# Side-chain replacements in a minibinder against an EthD family reductase

The starting design was a 92-residue minibinder that laid its first two helices against an EthD family reductase from Actinomycetes. All structures were modeled, so every effect on binding described here is a prediction and not a measurement.

Target sequence: MIRYIAVLRRRPGSTTEEFLAAWLGEHRALASALPHVRSVLFQPTANVPGIDQAYDGVGFLDFDSVEDLRRSLASEEALALRAHTATFAEPGSAVRVVVDPGLGSAPERPRRPTESS

Starting binder sequence: SSLAQVVAAAIEVVRKRLAEVDPDSENADLQYDAILELIDAALEVAENRREEEAENGGSSLEEIDQLLKSVRELKREVKRRQRRARRRRRRQ

Modelled complex:
């Protein structure tokens, strides 16, 4: 399983409400229509006192393989998704990473912050 | 075709964003780069469809090639604007 992660910031001068309406509405529907996508999860950033956040949301798209991800990103559906992103997100601000969740999995013991979690 | 429709929609977004760029802004290069990324995504989709049509003996190759030519020309225009904006800022 391969996970594509996109971290998005709203356009300058737009509100969080405008961003979330576009992102959780049409954008999520476009993402769900991507070929080969297995899972779509969009999580708005939470307001946490004392933590200033420059980003408005984190999106997760899961695929069975790198090849499925590549085919999906090269699709007409992905072009529609990218074009829609440009209408509500700040140009050039997105952070995109691809992860393999299996590589980050570790036995419970090595957790650094707490030994009892 | 659905390819022509989705590419046209993406290019309409490109044109709108391009019209909003202030070439004298400190953010102009970032905005031109974001526009070029969207153009490149459109080219990749059209190039992949062209490859599929060629493999399957499809009849759409000329239409796809005309589409690619127009999008490549737009890419060159955006790059020209970006270079001109860089030169103008240096001379001011």
């Amino acid at each position: 399983m391969i996970r594509y992660i996109a971290v998005l910031r709203r356009r300058p001068g737009s509100t969080t409400e405008e961003f979330l309406a576009a992102w959780l509405g049409e954008h999520r529907a476009l993402a769900s229509a991507l070929p080969h996508v297995r899972s779509v999860l969009f999580q708005p950033t939470a307001n946490v006192p004392g933590i200033d956040q420059a980003y408005d949301g984190v999106g997760f798209l899961d695929f069975d393989s790198v090849e499925d991800l590549r085919r999906s990103l090269a699709s007409e559906e992905a072009l529609a998704l990218r074009a829609h992103t440009a209408t509500f997100a700040e140009p050039g601000s997105a952070v995109r990473v691809v992860v393999d969740p299996g590589l980050g999995s570790a036995p419970e013991r090595p957790r650094r912050p707490t030994e009892s979690s | 075709s659905s390819l022509a429709q989705v590419v046209a929609a993406a290019i309409e977004v490109v044109r709108k964003r391009l019209a909003e760029v202030d070439p004298d802004s400190e953010n102009a290069d970032l905005q031109y780069d974001a526009i070029l990324e969207l153009i490149d995504a459109a080219l990749e989709v059209a190039e992949n469809r062209r490859e599929e049509e060629a493999e399957n003996g499809g009849s759409s190759l000329e239409e796809i090639d005309q589409l690619l030519k127009s999008v490549r020309e737009l890419k060159r225009e955006v790059k020209r604007r970006q270079r001109r904006a860089r030169r103008r800022r240096r001379r001011q």

With residues numbered sequentially along each chain, binder V6, A10, V13, L38, A42 and V45 covered a helical stretch of the target from E76 to T87. At one end, binder S2 and R49 made polar contacts with target E76. At the other, binder R17, E20 and A34 met target loops bearing R11 and P91. Each variant was made from, and compared with, the best design so far, called the baseline.

## 1. S2F/E20R

In binder helix 1, S2 had hydrogen-bonded to target E76, and E20 had formed a salt bridge with target R11. The variant was expected to be a much weaker binder. F2 lay against target E76 and E77, while R20 put a positive charge beside R11, and binder R17 lost its hydrogen bond to the target's A86 backbone. Turning attraction into repulsion was the likelier cause, although neither replacement was tested alone.

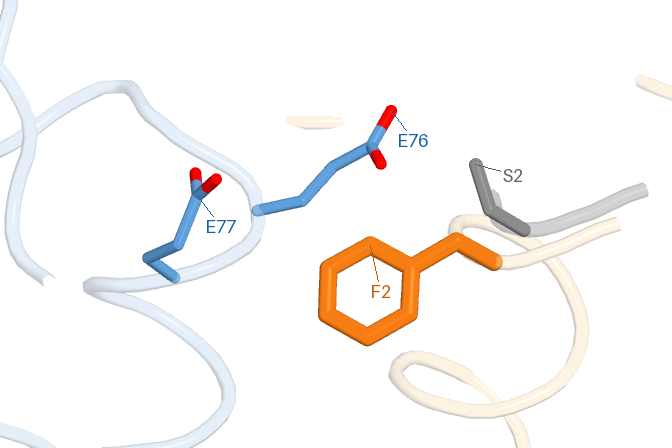
S2F beside target E76 and E77, with the old side chain gray, the new one orange and target residues blue. The close-ups each come from a single predicted structure, whose polar contacts are dashed; some don't hold up in repeat predictions, and the text doesn't count them.

## 2. L38Y/E44F

In helix 2, L38 had rested on target R82 and A83, whereas E44 only grazed target A74. The calculation strongly disfavored the pair. No reliable binding arrangement emerged, so contacts could not explain the result, though tyrosine may have been too bulky for the leucine's place.

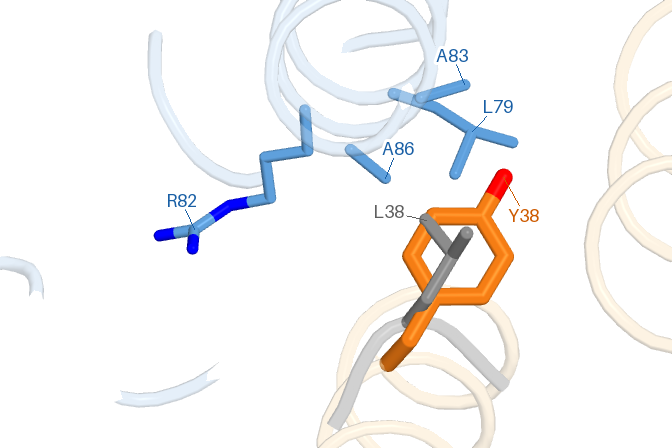
L38Y near target L79, R82, A83 and A86, with the variant superimposed on the earlier design's pose.

## 3. A34G

The methyl group of A34, in helix 2, had pressed against target P91. Its removal was predicted to be highly advantageous, and the variant became the baseline. G34 only brushed target P91 and G92, but binder V13 now reached target A86 and binder R17 reached P91. The methyl had probably acted as a spacer, keeping the binder from settling against this loop.

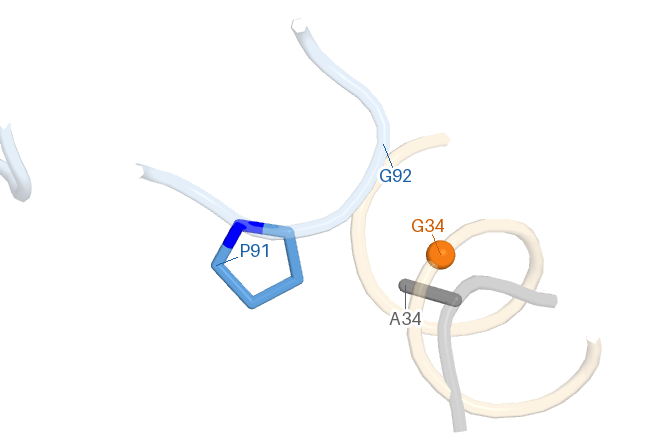
A34G beside target P91 and G92.

## 4. E37D

E37, in helix 2, had made marginal contact with R96 on a target strand. Shortening it was predicted to be tolerated, without gain, and the baseline stood. D37 had no persistent partner, suggesting that the original contact mattered little.

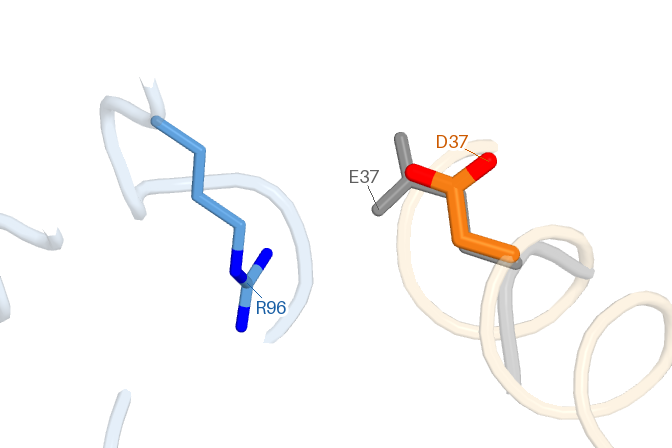
E37D near target R96.

## 5. R17N/L30Q

R17, in helix 1, had touched target P91 and hydrogen-bonded to the A86 backbone, but sat near the like charge of target R11. L30, in helix 2, had lain against target G92 and S93. The variant was expected to be a stronger binder and became the baseline, with G34 retained.

N17 preserved the A86 and P91 contacts and hydrogen-bonded to R11. Q30 kept the leucine's contacts and added a hydrogen bond to the P91 backbone. Neutral amides plausibly suited these polar loops, relieving repulsion and satisfying an exposed backbone group, but their separate contributions were unresolved.

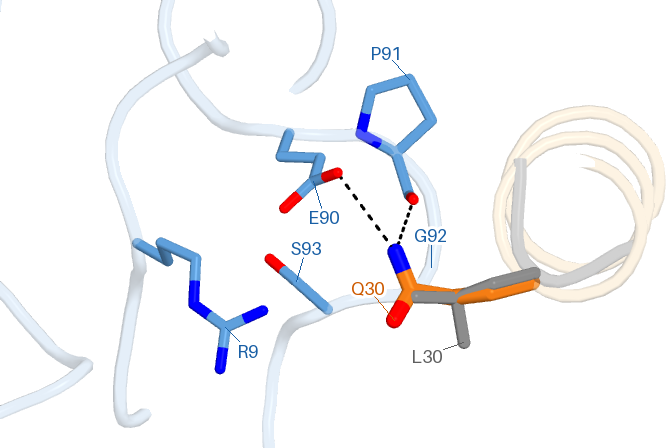
L30Q among target R9, E90, P91, G92 and S93.

## 6. Q30K

Binder Q30 had hydrogen-bonded to the target's P91 backbone and touched G92 and S93. Lysine was predicted to be tolerated, leaving the baseline in place. K30 still met G92, but lost the hydrogen bond and approached the positive target R9. That bond therefore seemed dispensable.

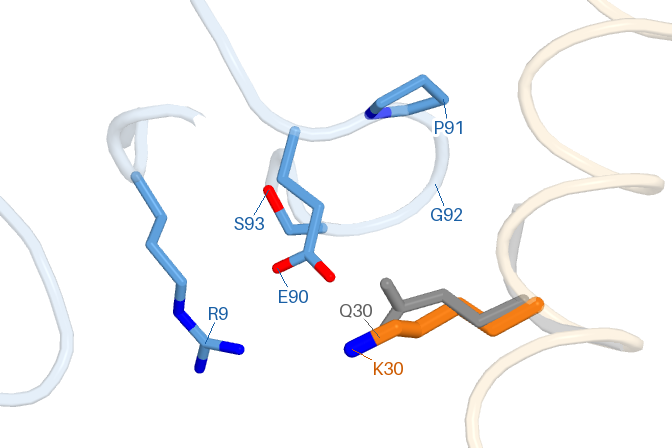
Q30K among target R9, E90, P91, G92 and S93.

## 7. S2K/N48H

Binder S2 had hydrogen-bonded to target E76, and N48, in helix 2, had skimmed target A74. The calculation neither favored nor disfavored the variant, and it was not retained. K2 lay along E76 and formed a salt bridge with target E77, while H48 leaned on A74. Losses elsewhere, including the bridge from binder R49 to E76, may have offset these gains.

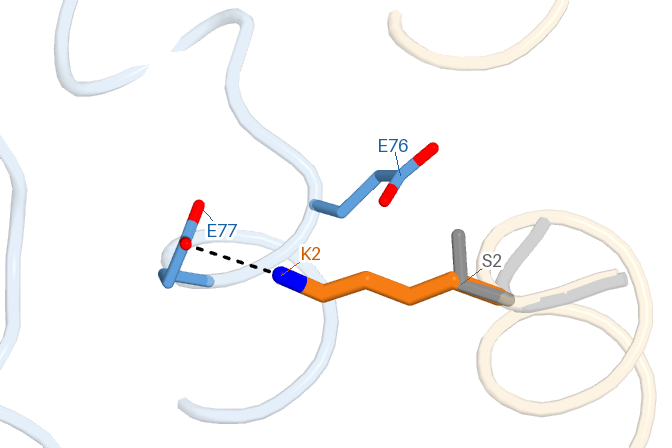
S2K beside target E76 and E77.

## 8. L38Y/A42V

Binder L38 had covered target R82 and A83, and A42, one helical turn along, had met target L79. Enlarging both was predicted to be severely damaging. Y38 and V42 kept the same partners, but binder S2 lost its bond to target E76, and binder V6 lost E76 and A80. The added bulk probably levered helix 1 away, though either replacement could have been responsible.

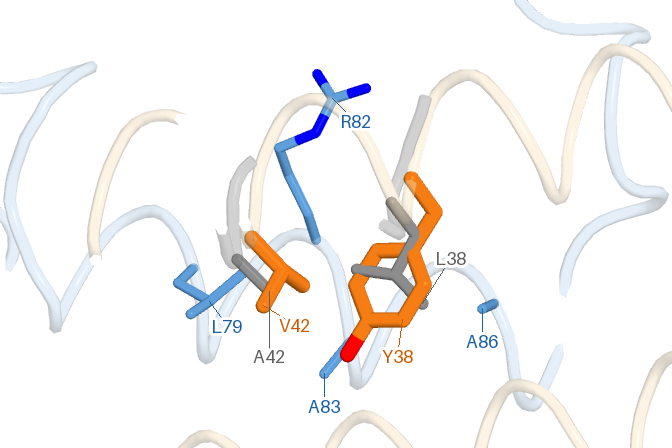
L38Y/A42V against target L79, R82, A83 and A86.

## 9. N17L/Q30K

Binder N17 had hydrogen-bonded to target R11 and the A86 backbone, and Q30 to the P91 backbone. The variant was expected to be a weaker binder. L17 retained only the contact with P91, whereas K30, though near target R9, gained a salt bridge with E90 and a hydrogen bond to S93. Because Q30K alone had been tolerated, the loss of hydrogen bonding at position 17 was the probable cause.

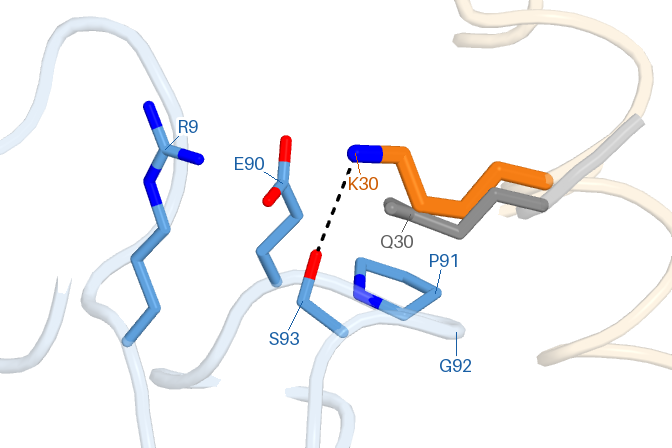
Q30K shown with target R9, E90, P91, G92 and S93.

## 10. E44R

Binder E44 had lain at the rim of the interface, just reaching target A74. Reversing its charge left predicted binding about the same, and the baseline was kept. R44 merely grazed target L73, so charge apparently mattered little here.

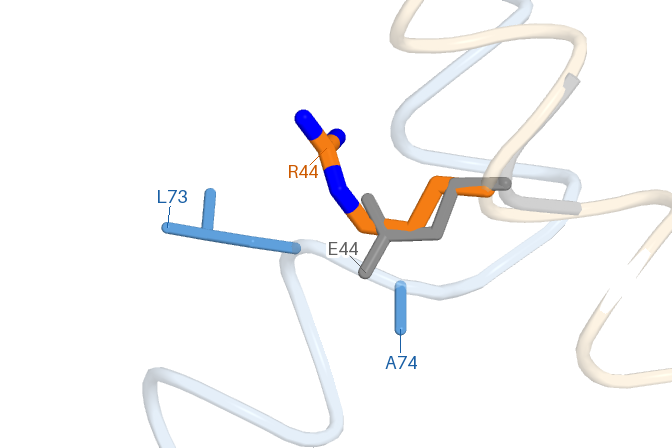
E44R near target L73 and A74.

## 11. G34F/N48M

Binder G34 had lightly touched target P91 and G92, as N48 had target A74. This combination was heavily disfavored by the calculation. F34 contacted target A86, P91 and G92, and M48 met A74, but binder N17 lost both A86 and P91, and V6 lost target A80. Although not tested alone, the ring likely acted as an oversized spacer, consistent with the earlier benefit of glycine.

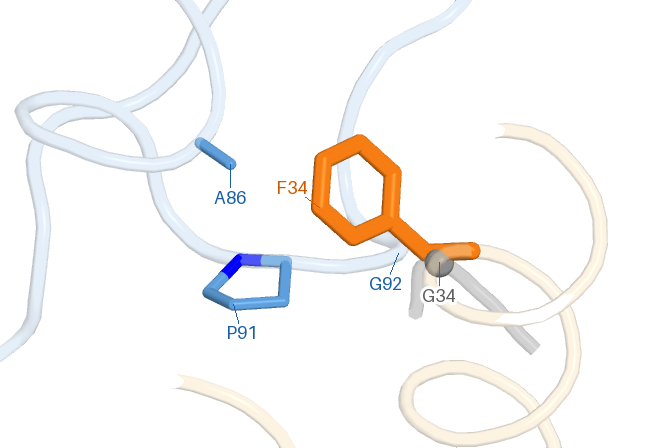
G34F against target A86, P91 and G92.

## 12. S2K/L43I

Binder S2 had bonded to target E76, while L43, in helix 2, had no lasting target contact. The pair was predicted to be tolerated but did not displace the baseline. K2 again bridged to target E77, and I43 stayed out of the interface. The salt bridge seemed to be an even trade for the serine's hydrogen bond.

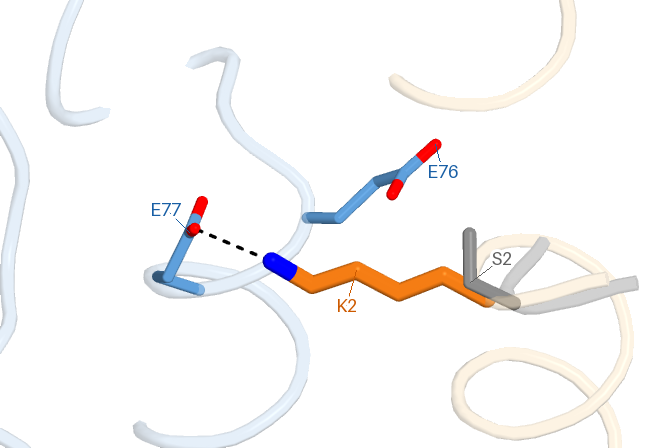
S2K shown with target E76 and E77.

## 13. E44M

This replacement put a hydrophobic side chain where binder E44 had grazed target A74. The variant was expected to bind about as well as the baseline and was set aside. M44 settled against target L73 and binder V45 gained A74 and S75, while N17 lost target P91. Extra contact at this rim apparently brought no net benefit.

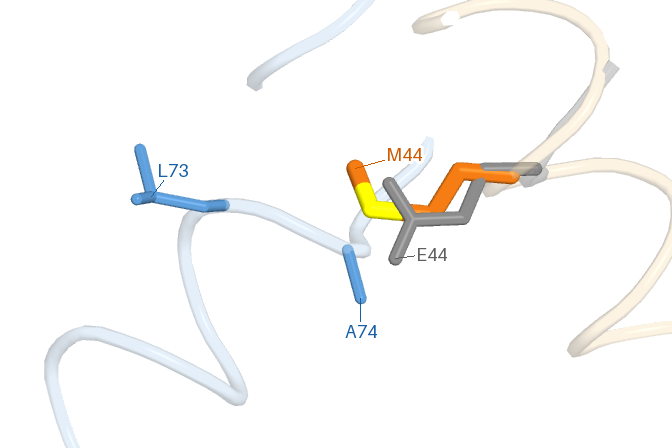
E44M near target L73 and A74.

## 14. V13Y/Q30N

V13, in helix 1, had fitted against target A86 and T87, and binder Q30 had bonded to the P91 backbone. The variant was predicted to be a far weaker binder. Y13 exchanged A86 for A83, N30 scarcely reached the loop, and binder A10 lost target L79. Since position 30 had given up its hydrogen bond before without penalty, crowding by tyrosine was the likelier, though unproven, explanation.

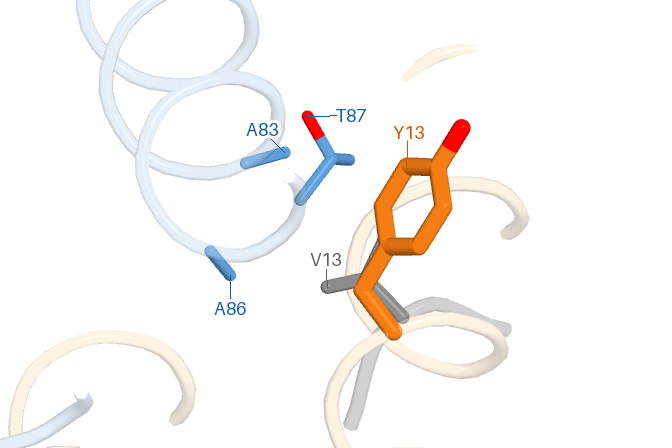
V13Y against target A83, A86 and T87.

## 15. L38P

Binder L38 had spanned target R82 and A83 from within helix 2. Proline was predicted to be damaging. P38 lost both partners and only brushed target L79, while binder A10 lost L79 and Q30 lost its backbone bond. Proline probably both left a gap and strained the helix, as it lacks a backbone hydrogen-bond donor.

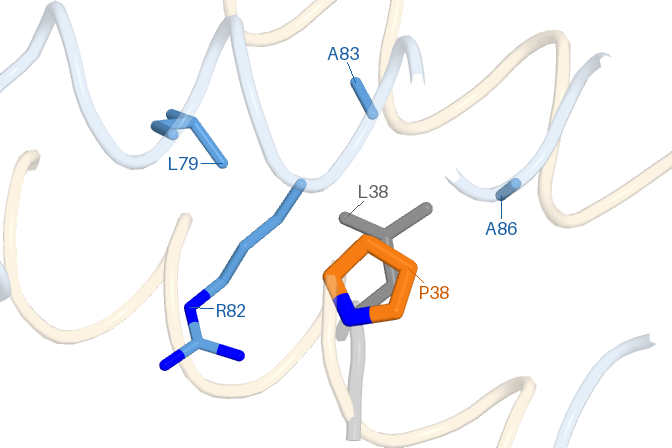
L38P near target L79, R82, A83 and A86.

## 16. L38R/A42Q

Binder L38 and A42 had offered nonpolar surfaces to target R82, A83 and L79. The calculation strongly disfavored these replacements and gave no dependable arrangement of the complex. Arginine may have been repelled by R82, and glutamine may have been too large and polar beside L79, but no contacts were available to confirm either idea.

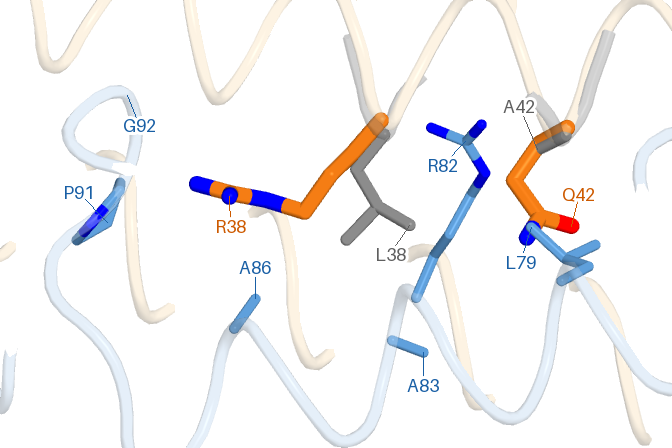
L38R/A42Q near target L79, R82, A83, A86, P91 and G92, with the variant superimposed on the earlier design's pose.

## 17. Q31M

Q31, in helix 2, had skirted target E90 and P91. Methionine was predicted to be tolerated, and the baseline was unchanged. M31 rested on P91 while binder N17 lost that contact, so one interaction may simply have replaced another.

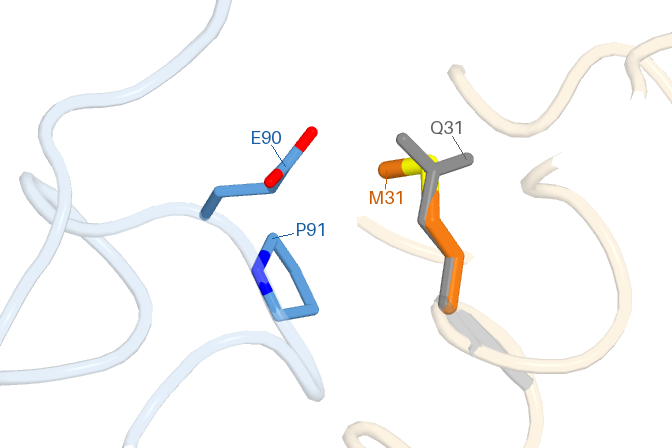
Q31M beside target E90 and P91.

## 18. N17Q/E20Q

Binder N17 had bonded to target R11 and the A86 backbone and touched P91, while E20 had formed the salt bridge with R11. The calculation disfavored the variant. Q17 kept its hydrogen bonds but leaned on A86 instead of P91, and Q20 made only a neutral hydrogen bond to R11. The lost charge pairing was a plausible cause, in line with the E20R variant, although the longer residue 17 may have contributed.

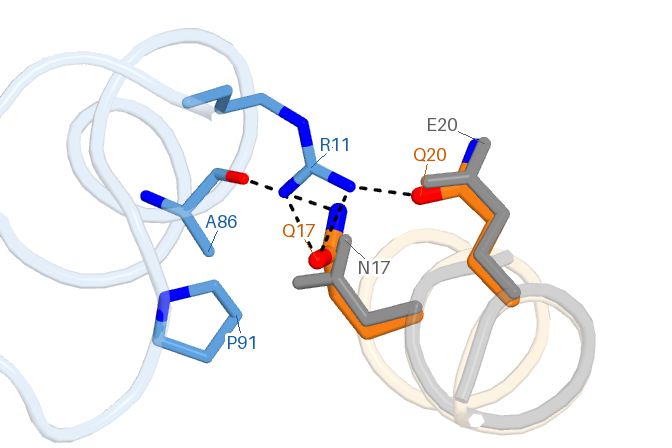
N17Q/E20Q near target R11, A86 and P91.

## 19. A42P

Binder A42 had sat against target L79. The replacement was predicted to be highly damaging, and the binder could no longer be placed reliably. Proline probably distorted helix 2 where it crossed the center of the site.

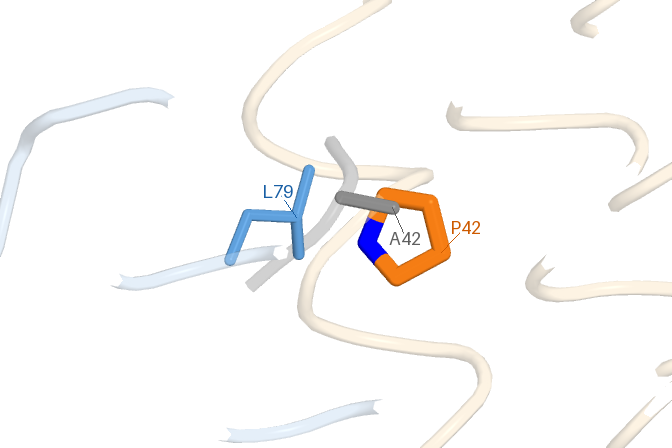
A42P near target L79.

## The resulting design and what the target favors

The best design overall was variant 5, carrying R17N/L30Q/A34G. It was expected to be a much stronger binder than the starting design, and its interface was modeled with confidence.

Final binder sequence: SSLAQVVAAAIEVVRKNLAEVDPDSENADQQYDGILELIDAALEVAENRREEEAENGGSSLEEIDQLLKSVRELKREVKRRQRRARRRRRRQ

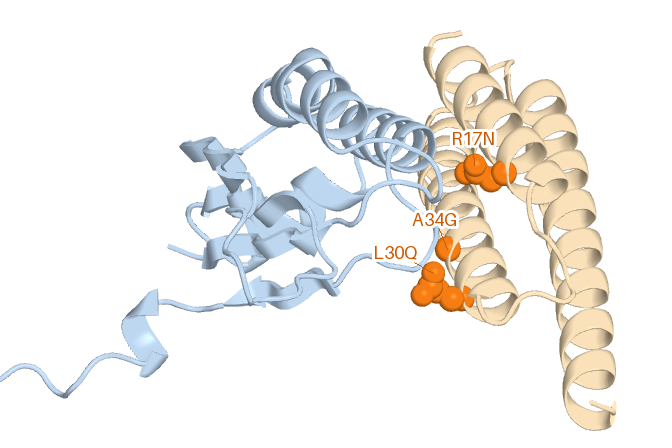
The final complex, with the target pale blue, the binder pale orange and side chains that differ from the start as orange spheres.

The predictions favored a close, largely nonpolar fit along the target helix, carried by binder V6, A10, V13, L38, A42 and V45. Of those varied, valine at 13, leucine at 38 and alanine at 42 fared best. Glycine at 34, facing target P91, gave the clearest gain attributable to a single replacement.

Near target R11, the calculation favored a neutral hydrogen-bonding residue at binder position 17 and a negative charge at 20. Position 30 accepted glutamine or lysine, and position 2 serine or lysine beside target E76 and E77. Positions 31, 37, 43, 44 and 48 appeared in tolerated variants but offered no gain.

The features to avoid, inferred partly from paired replacements, were aromatic bulk at 13, 34 and 38, larger residues at 42, proline at 38 or 42, leucine at 17, and positive charge facing target R11 or R82.